# Reshaping a nanobody against a Bacteroidota polyketide cyclase family protein

Our target was a polyketide cyclase/dehydrase/lipid transport protein from Bacteroidota. Its site was a largely hydrophobic helical surface, bordered by strands and loops carrying polar and positively charged side chains.

The target sequence: MKFTCAIDINAPINYVSELFKNPEYLKYHQDGFISKEHLSGTVGSKAAKSKLTYKRLELIETIITNNLPDEFMALYEHKHTTNTMKVNFEALSDTKTKYISEIEYTAFNGFLINVLVKLFPSMFKKQVYKWMQNFKTFCESKYSEQH

The starting nanobody: QVQLVESGGGLVQAGGSLRLSCAASGRNFSKYGMGWFRQAPGKEREIVGAISPSGGSTYYADSVRGRVTISRDYAQNTVYLQMNSLKPEDTAVYYCAAFNVGDRGWWEVDKTIEYWGQGTQVTVSS

The two are predicted to dock like this:
């Protein structure tokens, strides 16, 4: 299952990109975020693995590409799912950024998750879009406070 | 609160058909996705099929390939399982379930089933 989400952020591209890169900000825009623990590889580089812990969710991130604002791509592994996320930022103006996220789910493990995929496919895109909107709100609030 | 009551189970010969019904009581029937599960003696409960809240999407387990149809009636607050070409291995207790995705993330999949019925016995003789 593959889909693309895009939103506009009323902030400069380099400001947006730096906020996205910094794991200290994850708690401000990712619901239930607890921690990001480095597991292996060089922090922030290709093949780096990290454990992301949320209140009801745990992911293993493996970095594929880290070249923001042009591209960030990582593999995310969960008990029930495997997906890639590719993020691109594009400048729409000096003060406006396009945030593009391309998601590909490559595995669904378990019968209940496969039922949800068939009956409620929009759930996955809506969830990604919700987190993108949270990041937008965070960026715009923080940018507005500084300017 | 929702209560689910299954009916239509019984004894049928192999190759026969049965229609199971699940009557839902309570509010907001149309908000729920509905599913049918079964549990044979000595086995774990397994999905048979499911239908979305709108009725626009369905899921069927591979084990029932082309032999079952799920439908729902919003006027009667009832979901149906039509089973055809029944086999002895279809012998089980059949359960109705109600799904509510709400604002849950997909990682909360096990919490999406909010209500279970009491079950109805289906026995397929050779």
């Amino acid at each position: 299952m593959k889909f693309t989400c895009a939103i506009d952020i009323n902030a400069p591209i380099n400001y947006v990109s730096e906020l996205f890169k910094n794991p200290e900000y994850l708690k401000y825009h990712q619901d239930g975020f607890i921690s990001k623990e480095h597991l292996s590889g060089t922090v922030g580089s290709k093949a780096a693995k990290s454990k992301l812990t949320y209140k009801r969710l745990e992911l293993i991130e493996t970095i594929i590409t880290n070249n923001l604002p042009d591209e960030f791509m990582a593999l995310y592994e969960h008990k029930h799912t495997t997906n890639t996320m590719k993020v691109n930022f594009e400048a729409l103006s000096d003060t406006k950024t396009k945030y593009i996220s391309e998601i590909e789910y490559t595995a669904f493990n378990g019968f209940l998750i496969n039922v949800l995929v068939k009956l409620f496919p929009s759930m996955f895109k809506k969830q990604v879009y919700k987190w993108m909107q949270n990041f937008k709100t965070f960026c715009e609030s923080k940018y507005s406070e500084q300017h | 609160q929702v209560q689910l009551v299954e009916s239509g189970g019984g004894l049928v010969q192999a190759g026969g058909s049965l229609r199971l019904s699940c009557a839902a009581s309570g509010r907001n029937f149309s908000k729920y996705g509905m599913g049918w599960f079964r549990q044979a003696p000595g086995k774990e409960r397994e999905i048979v099929g499911a239908i979305s809240p709108s009725g626009g999407s369905t899921y069927y387990a591979d084990s029932v390939r082309g032999r079952v149809t799920i439908s729902r009636d919003y006027a009667q607050n009832t979901v149906y399982l039509q089973m055809n070409s029944l086999k002895p291995e279809d012998t089980a207790v059949y359960y109705c379930a109600a799904f509510n995705v709400g604002d849950r993330g997909w990682w909360e999949v096990d919490k999406t089933i909010e209500y279970w019925g009491q079950g109805t016995q289906v026995t397929v003789s050779s």

Every structure and binding effect here was computed, and none was measured. Residues were numbered sequentially along each chain rather than by an antibody scheme. Each candidate made replacements in the best nanobody so far, which we called the reference.

## 1. K111->E

We began in CDR3 with K111->E, at a lysine lying near the target's equally positive R56. Predicted binding was about the same, so the starting design remained the reference. The glutamate formed a salt bridge with R56, but that evidently was not enough here.

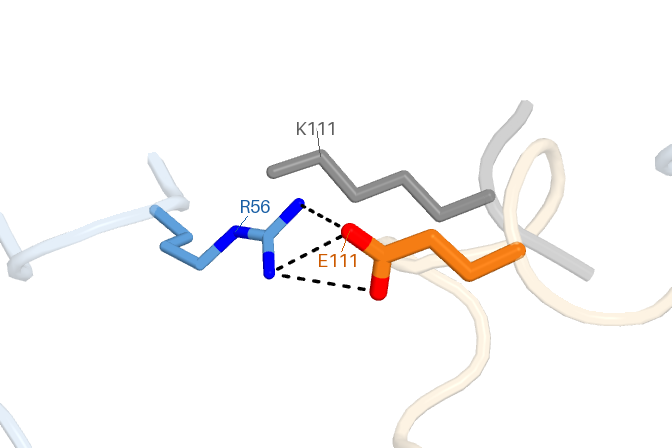
K111->E beside target R56, with the old side chain gray, the new one orange and the target blue. Only one of the repeated predictions is pictured each time, with dashes for its possible hydrogen bonds; the description keeps to bonds found in a majority of the models.

## 2. W106->N and T112->F

Next came two CDR3 replacements, W106->N and T112->F. The tryptophan had touched target L57, H78, T81, I113, M123 and F124 and hydrogen-bonded to Y105, while the threonine had rested against target L116.

The pair weakened predicted binding and was dropped. Asparagine kept only target Y105 and F124, and phenylalanine reached target L116 and M123. Losing the broad tryptophan ring was a plausible cause, though neither replacement was tried alone.

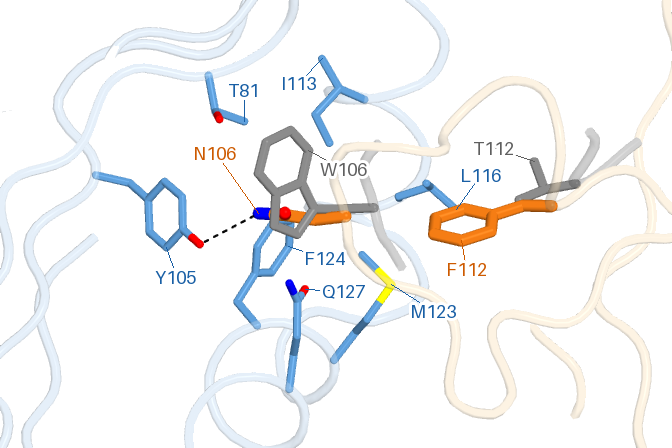
W106->N and T112->F among target T81, Y105, I113, L116, M123, F124 and Q127.

## 3. T112->L

T112->L changed only the threonine beside target L116. Predicted binding was stronger, and this candidate became the reference.

Leucine still met L116, probably suiting that greasy neighbor better than a hydroxyl-bearing threonine had. Elsewhere, binder F99 gained target L119 and binder V109 gained target H80, while binder I47 and F99 lost target V115 and binder A50 lost L119.

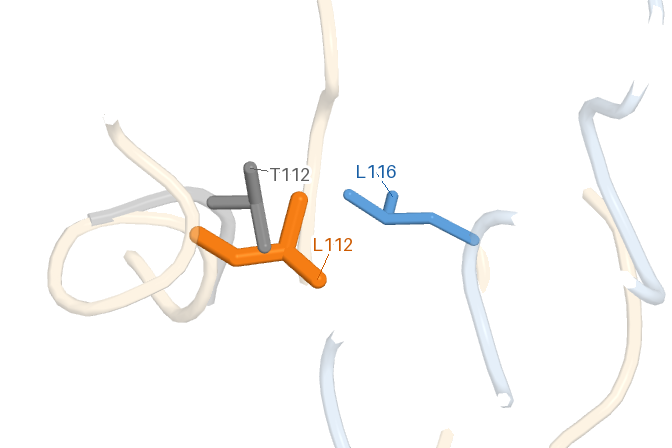
T112->L against target L116.

## 4. F99->N and K111->T

Still in CDR3, F99->N replaced a ring lying against target L119 and F120, and K111->T removed the charge near target R56. Predicted binding was far weaker, and we kept neither. The nanobody could not be placed reliably, leaving no contacts to read. Loss of the hydrophobic ring was a reasonable suspect, but the two effects could not be separated.

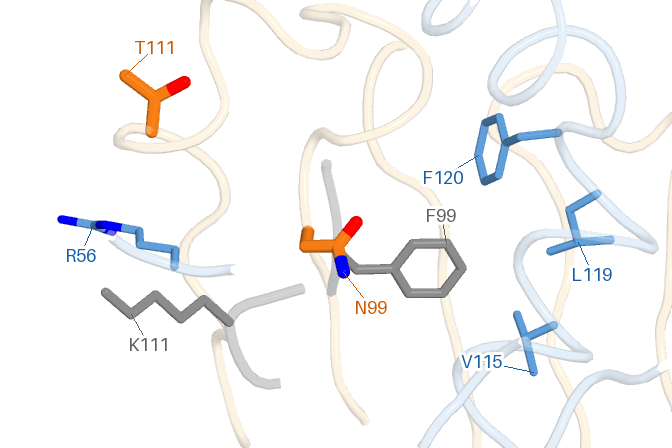
F99->N and K111->T, overlaid on the reference pose, with target R56, V115, L119 and F120.

## 5. W107->I

W107->I exchanged a CDR3 tryptophan that touched target R56, L57 and Q127. The result was much weaker predicted binding, so tryptophan stayed. Isoleucine held R56 and L57 but missed Q127, suggesting that hydrophobicity could not substitute for the ring's reach.

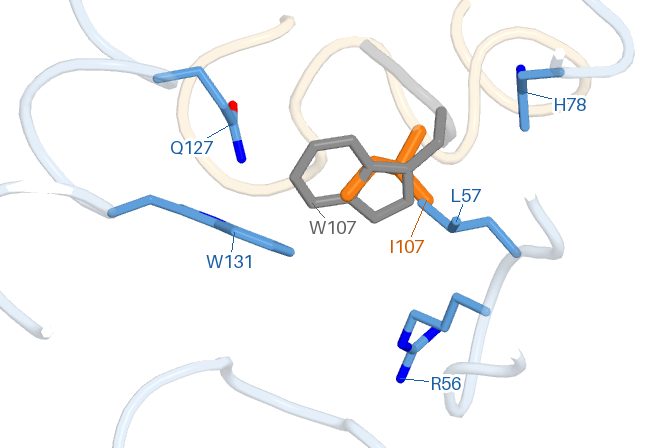
W107->I with target R56, L57, H78, Q127 and W131.

## 6. P53->L

Over in CDR2, P53->L altered the proline resting on target F120. Predicted binding weakened, and the reference stood. Leucine still touched F120, but binder S52 lost target L119. Proline restricts the backbone, so it may have held this loop in a useful shape.

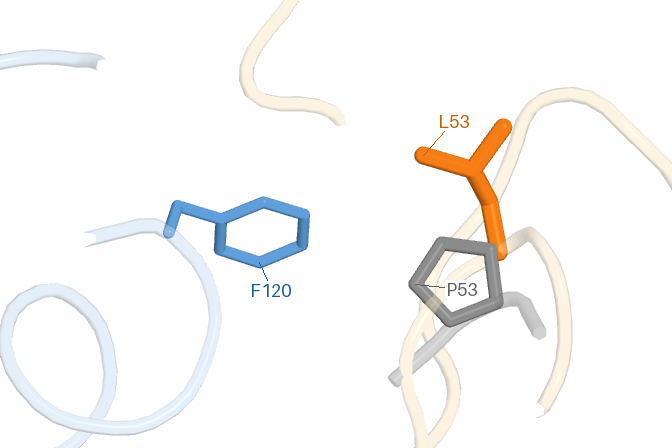
P53->L beside target F120.

## 7. E114->D

E114->D shortened an acidic CDR3 residue that had no lasting contact with the target. This gave stronger predicted binding, and we carried it forward.

Aspartate made no lasting contact either. However, binder T58 gained a backbone hydrogen bond to target K118, binder V109 reached target I113, and binder D110 met target H80. Binder K111 also no longer sat near target R56. The effect was presumably indirect, perhaps through the way the loop settled.

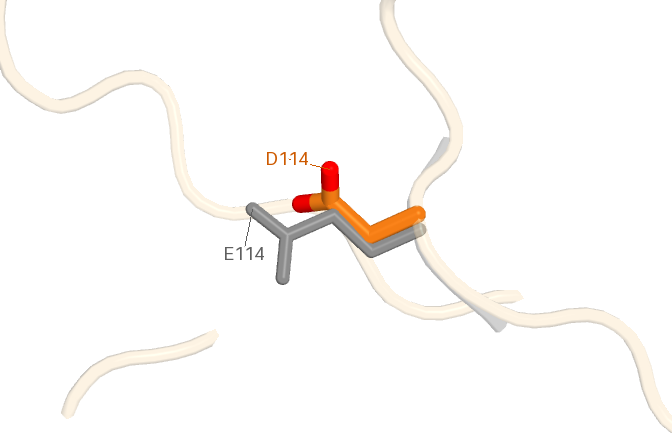
E114->D, with no target residue near enough to draw.

## 8. G105->S and K111->E

This candidate combined G105->S and K111->E in CDR3. The glycine had only grazed target M123 and Q127, and the lysine by now had no consistent partner. Predicted binding became stronger, and both replacements entered the reference.

Serine hydrogen-bonded to target Q127, and glutamate formed a salt bridge with target R56. Both suited the site's polar border. K111->E alone had been neutral, but in an earlier reference, so we could not divide the credit.

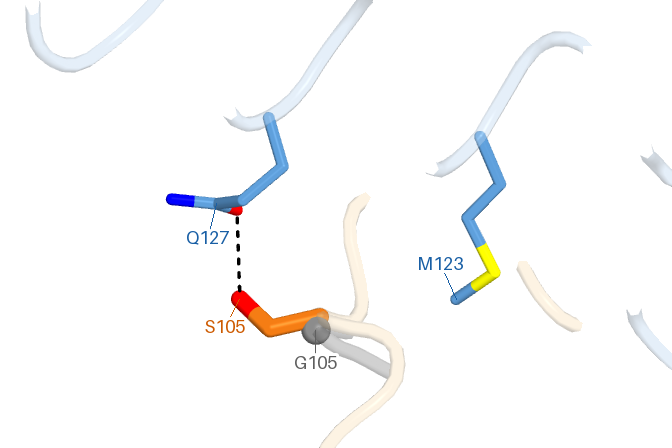
G105->S with target M123 and Q127.

## 9. E108->G

E108->G removed a CDR3 glutamate that lay against target R56 and formed a salt bridge with it. With glycine, predicted binding was weaker, and we kept the glutamate. The position lost its hold on the target, and binder T58 lost its bond to target K118. Binder E111 apparently could not compensate, and glycine may also have loosened the loop.

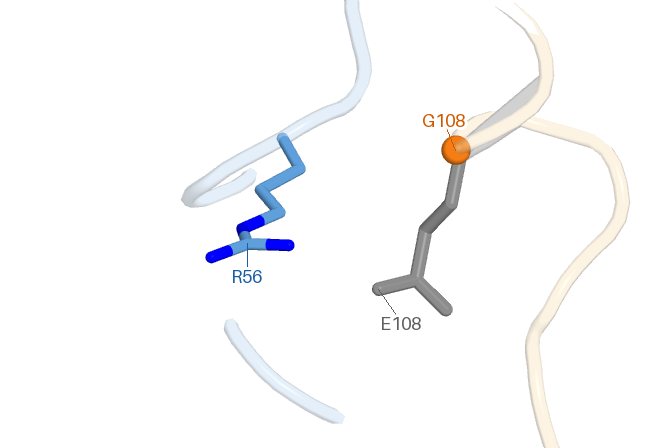
E108->G beside target R56.

## 10. S57->R and S105->N

S57->R changed a CDR2 serine touching target L119, while S105->N changed the CDR3 serine bonded to target Q127. Predicted binding hardly moved, and neither was adopted.

Arginine kept L119 and added target P121. Asparagine merely brushed target M123 and Q127, and the backbone bond to target K118 disappeared. Gains and losses may have cancelled, or each may have mattered little.

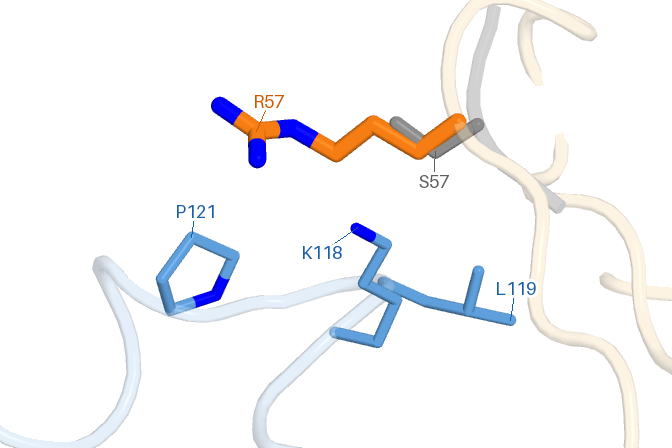
S57->R with target K118, L119 and P121.

## 11. F99->R

F99->R put arginine in place of the ring against target L119 and F120. Predicted binding came out far weaker, and the candidate was set aside. No dependable pose emerged, but a flexible, charged side chain was probably a poor match for this hydrophobic patch.

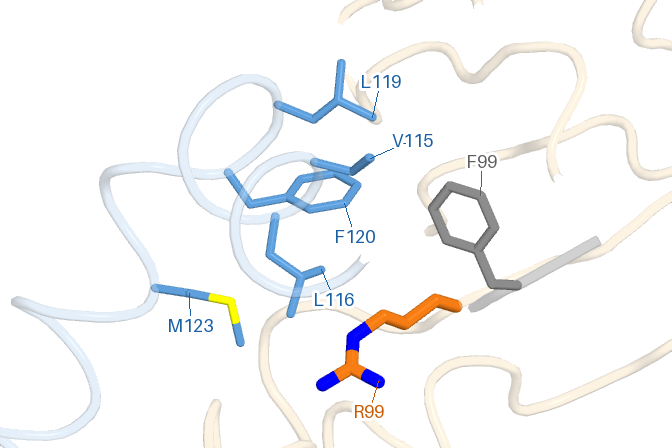
F99->R with target V115, L116, L119, F120 and M123.

## 12. G102->A

G102->A added a methyl group at a CDR3 position with no persistent target contact. We saw essentially unchanged predicted binding and retained glycine. Alanine found no partner either, which may explain the indifference. Elsewhere, binder L112 met the target's own L112, and binder W106 lost its hydrogen bond to target Y105.

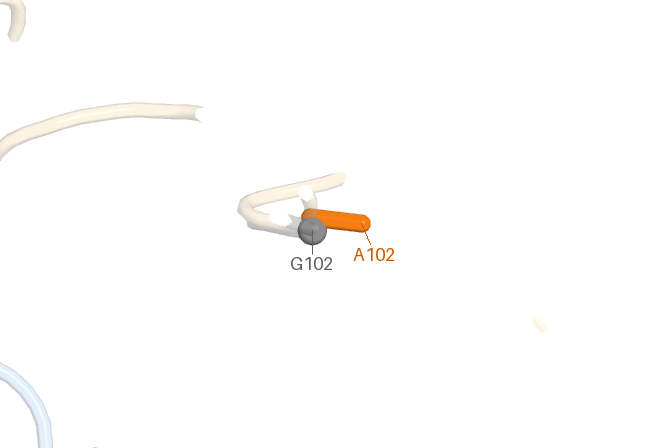
G102->A, with no target residue within drawing range.

## 13. F99->I and S105->G

Here F99->I replaced the ring on target L119 and F120, and S105->G removed the serine bonded to target Q127. Together they made predicted binding far weaker, and both were discarded.

Isoleucine only skimmed target V115 and F120, and glycine only skimmed target M123. The bond to target K118 also went, as did binder D110's packing against target H80. Poorer filling of the hydrophobic patch and the lost hydrogen bonds could both have contributed.

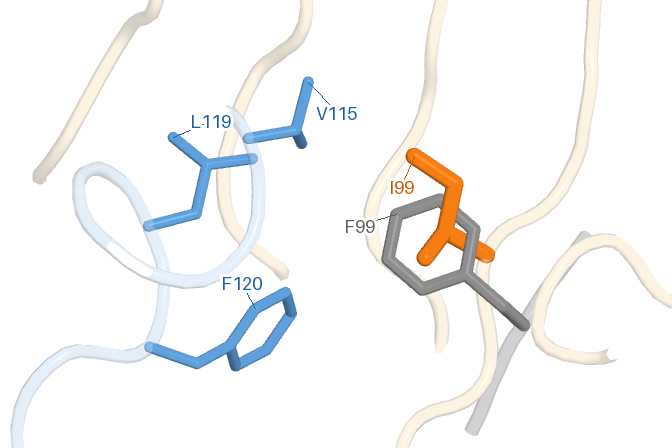
F99->I with target V115, L119 and F120.

## 14. D103->N

D103->N neutralized a CDR3 aspartate that had no stable target partner. Predicted binding stayed level, and the reference was unchanged. Asparagine likewise went unpaired, so this charge seemed to matter little. The bond from binder W106 to target Y105 was lost again.

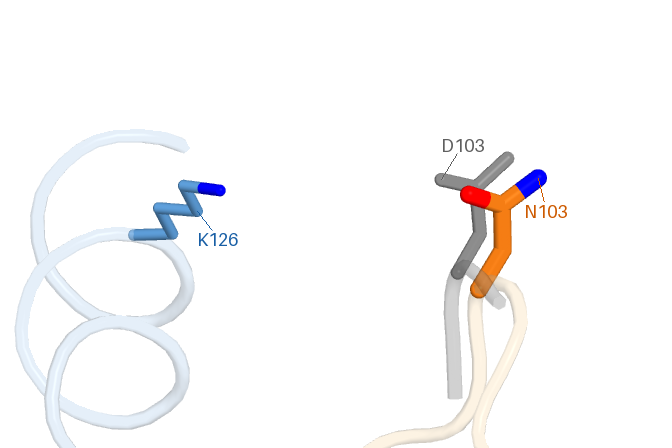
D103->N near target K126.

## 15. G102->T

G102->T brought a branched, polar side chain to the unpaired CDR3 glycine. There was no appreciable change in predicted binding, so glycine remained. Threonine made no lasting contact, and the bond to target Y105 vanished once more, suggesting that this bond was dispensable.

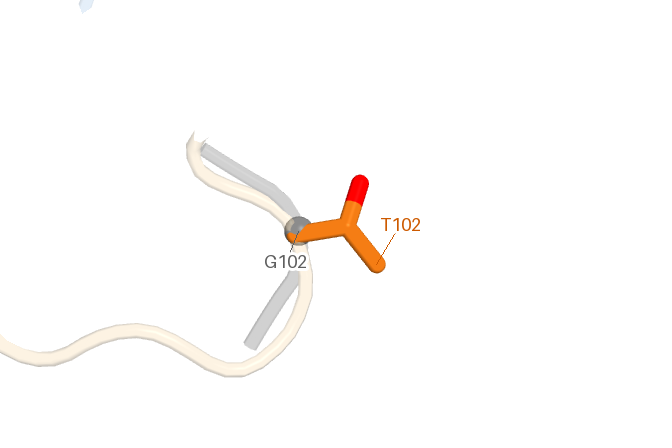
G102->T, with no target residue close enough to show.

## 16. F99->Y

F99->Y added a hydroxyl to the ring contacting target L119 and F120. Predicted binding was comparable, and we stayed with phenylalanine. Tyrosine kept F120 but lost L119, which binder Y59 picked up and binder S57 let go. Set beside the other replacements here, this suggested that an aromatic ring was the important feature.

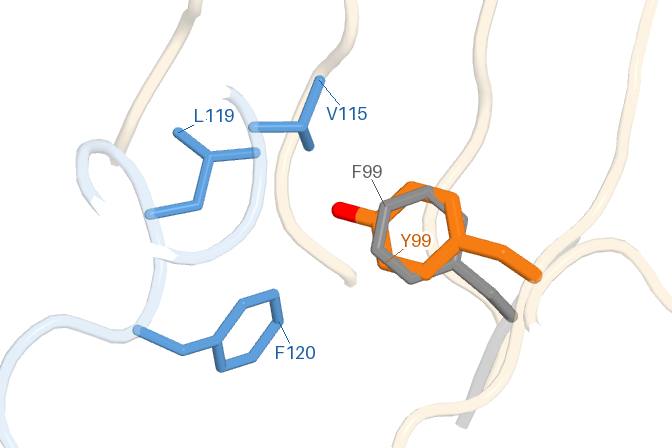
F99->Y with target V115, L119 and F120.

## 17. W107->T

W107->T replaced the tryptophan that now spanned target R56, L57, Q127 and W131. Weaker predicted binding followed, and the reference held. Threonine retained only L57. Like isoleucine, it was probably too small to cover this surface.

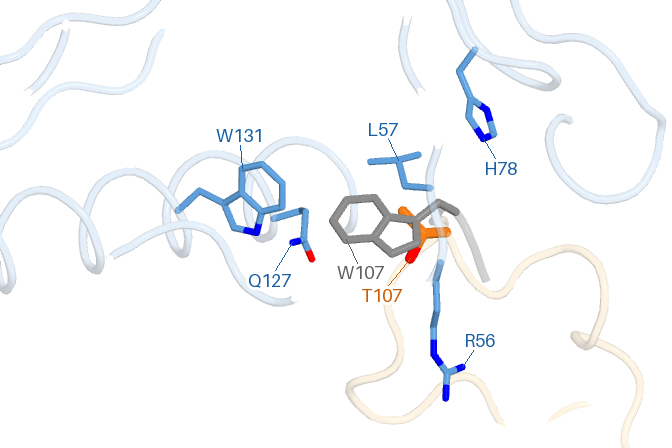
W107->T with target R56, L57, H78, Q127 and W131.

## What the predictions favored

The best design was candidate 8, carrying G105->S, K111->E, T112->L and E114->D. Its predicted binding was far stronger than the starting nanobody's, and its interface was modelled with confidence.

Its sequence: QVQLVESGGGLVQAGGSLRLSCAASGRNFSKYGMGWFRQAPGKEREIVGAISPSGGSTYYADSVRGRVTISRDYAQNTVYLQMNSLKPEDTAVYYCAAFNVGDRSWWEVDELIDYWGQGTQVTVSS

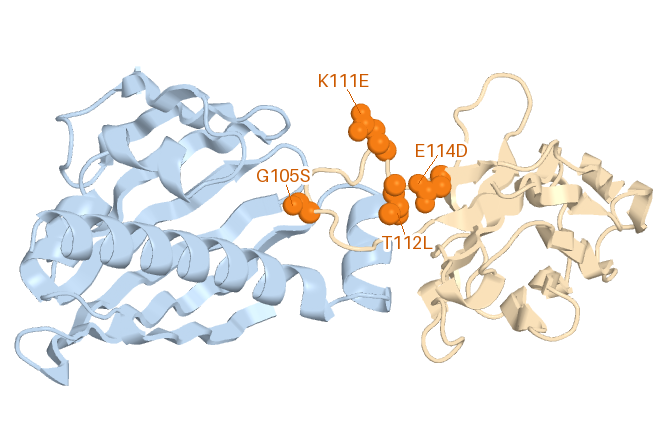
The final complex, with the target pale blue, the binder pale orange and the changed side chains as orange spheres.

So what did this target want? The predictions favored a hydrophobic CDR3 core: an aromatic ring at binder position 99 against target F120, tryptophan at 107 reaching from target R56 to W131, and leucine at 112 on target L116. Binder W106 also packed widely, though its only replacement came in a pair.

Around that core, they favored acidic residues facing the target's positive border, with binder E108 and E111 pairing with target R56, and binder D110 with target K79. Of these, E108 had the clearest support. They also preferred proline at binder position 53 and aspartate at 114, both perhaps for loop shape, while serine at 105 offered a bond to target Q127 whose separate value remained uncertain.

The changes to avoid, by these predictions, were non-aromatic residues at binder position 99, smaller side chains at 107 and probably 106, leucine at 53 and glycine at 108. Binder positions 102 and 103 tolerated the replacements tried, but offered no predicted gain.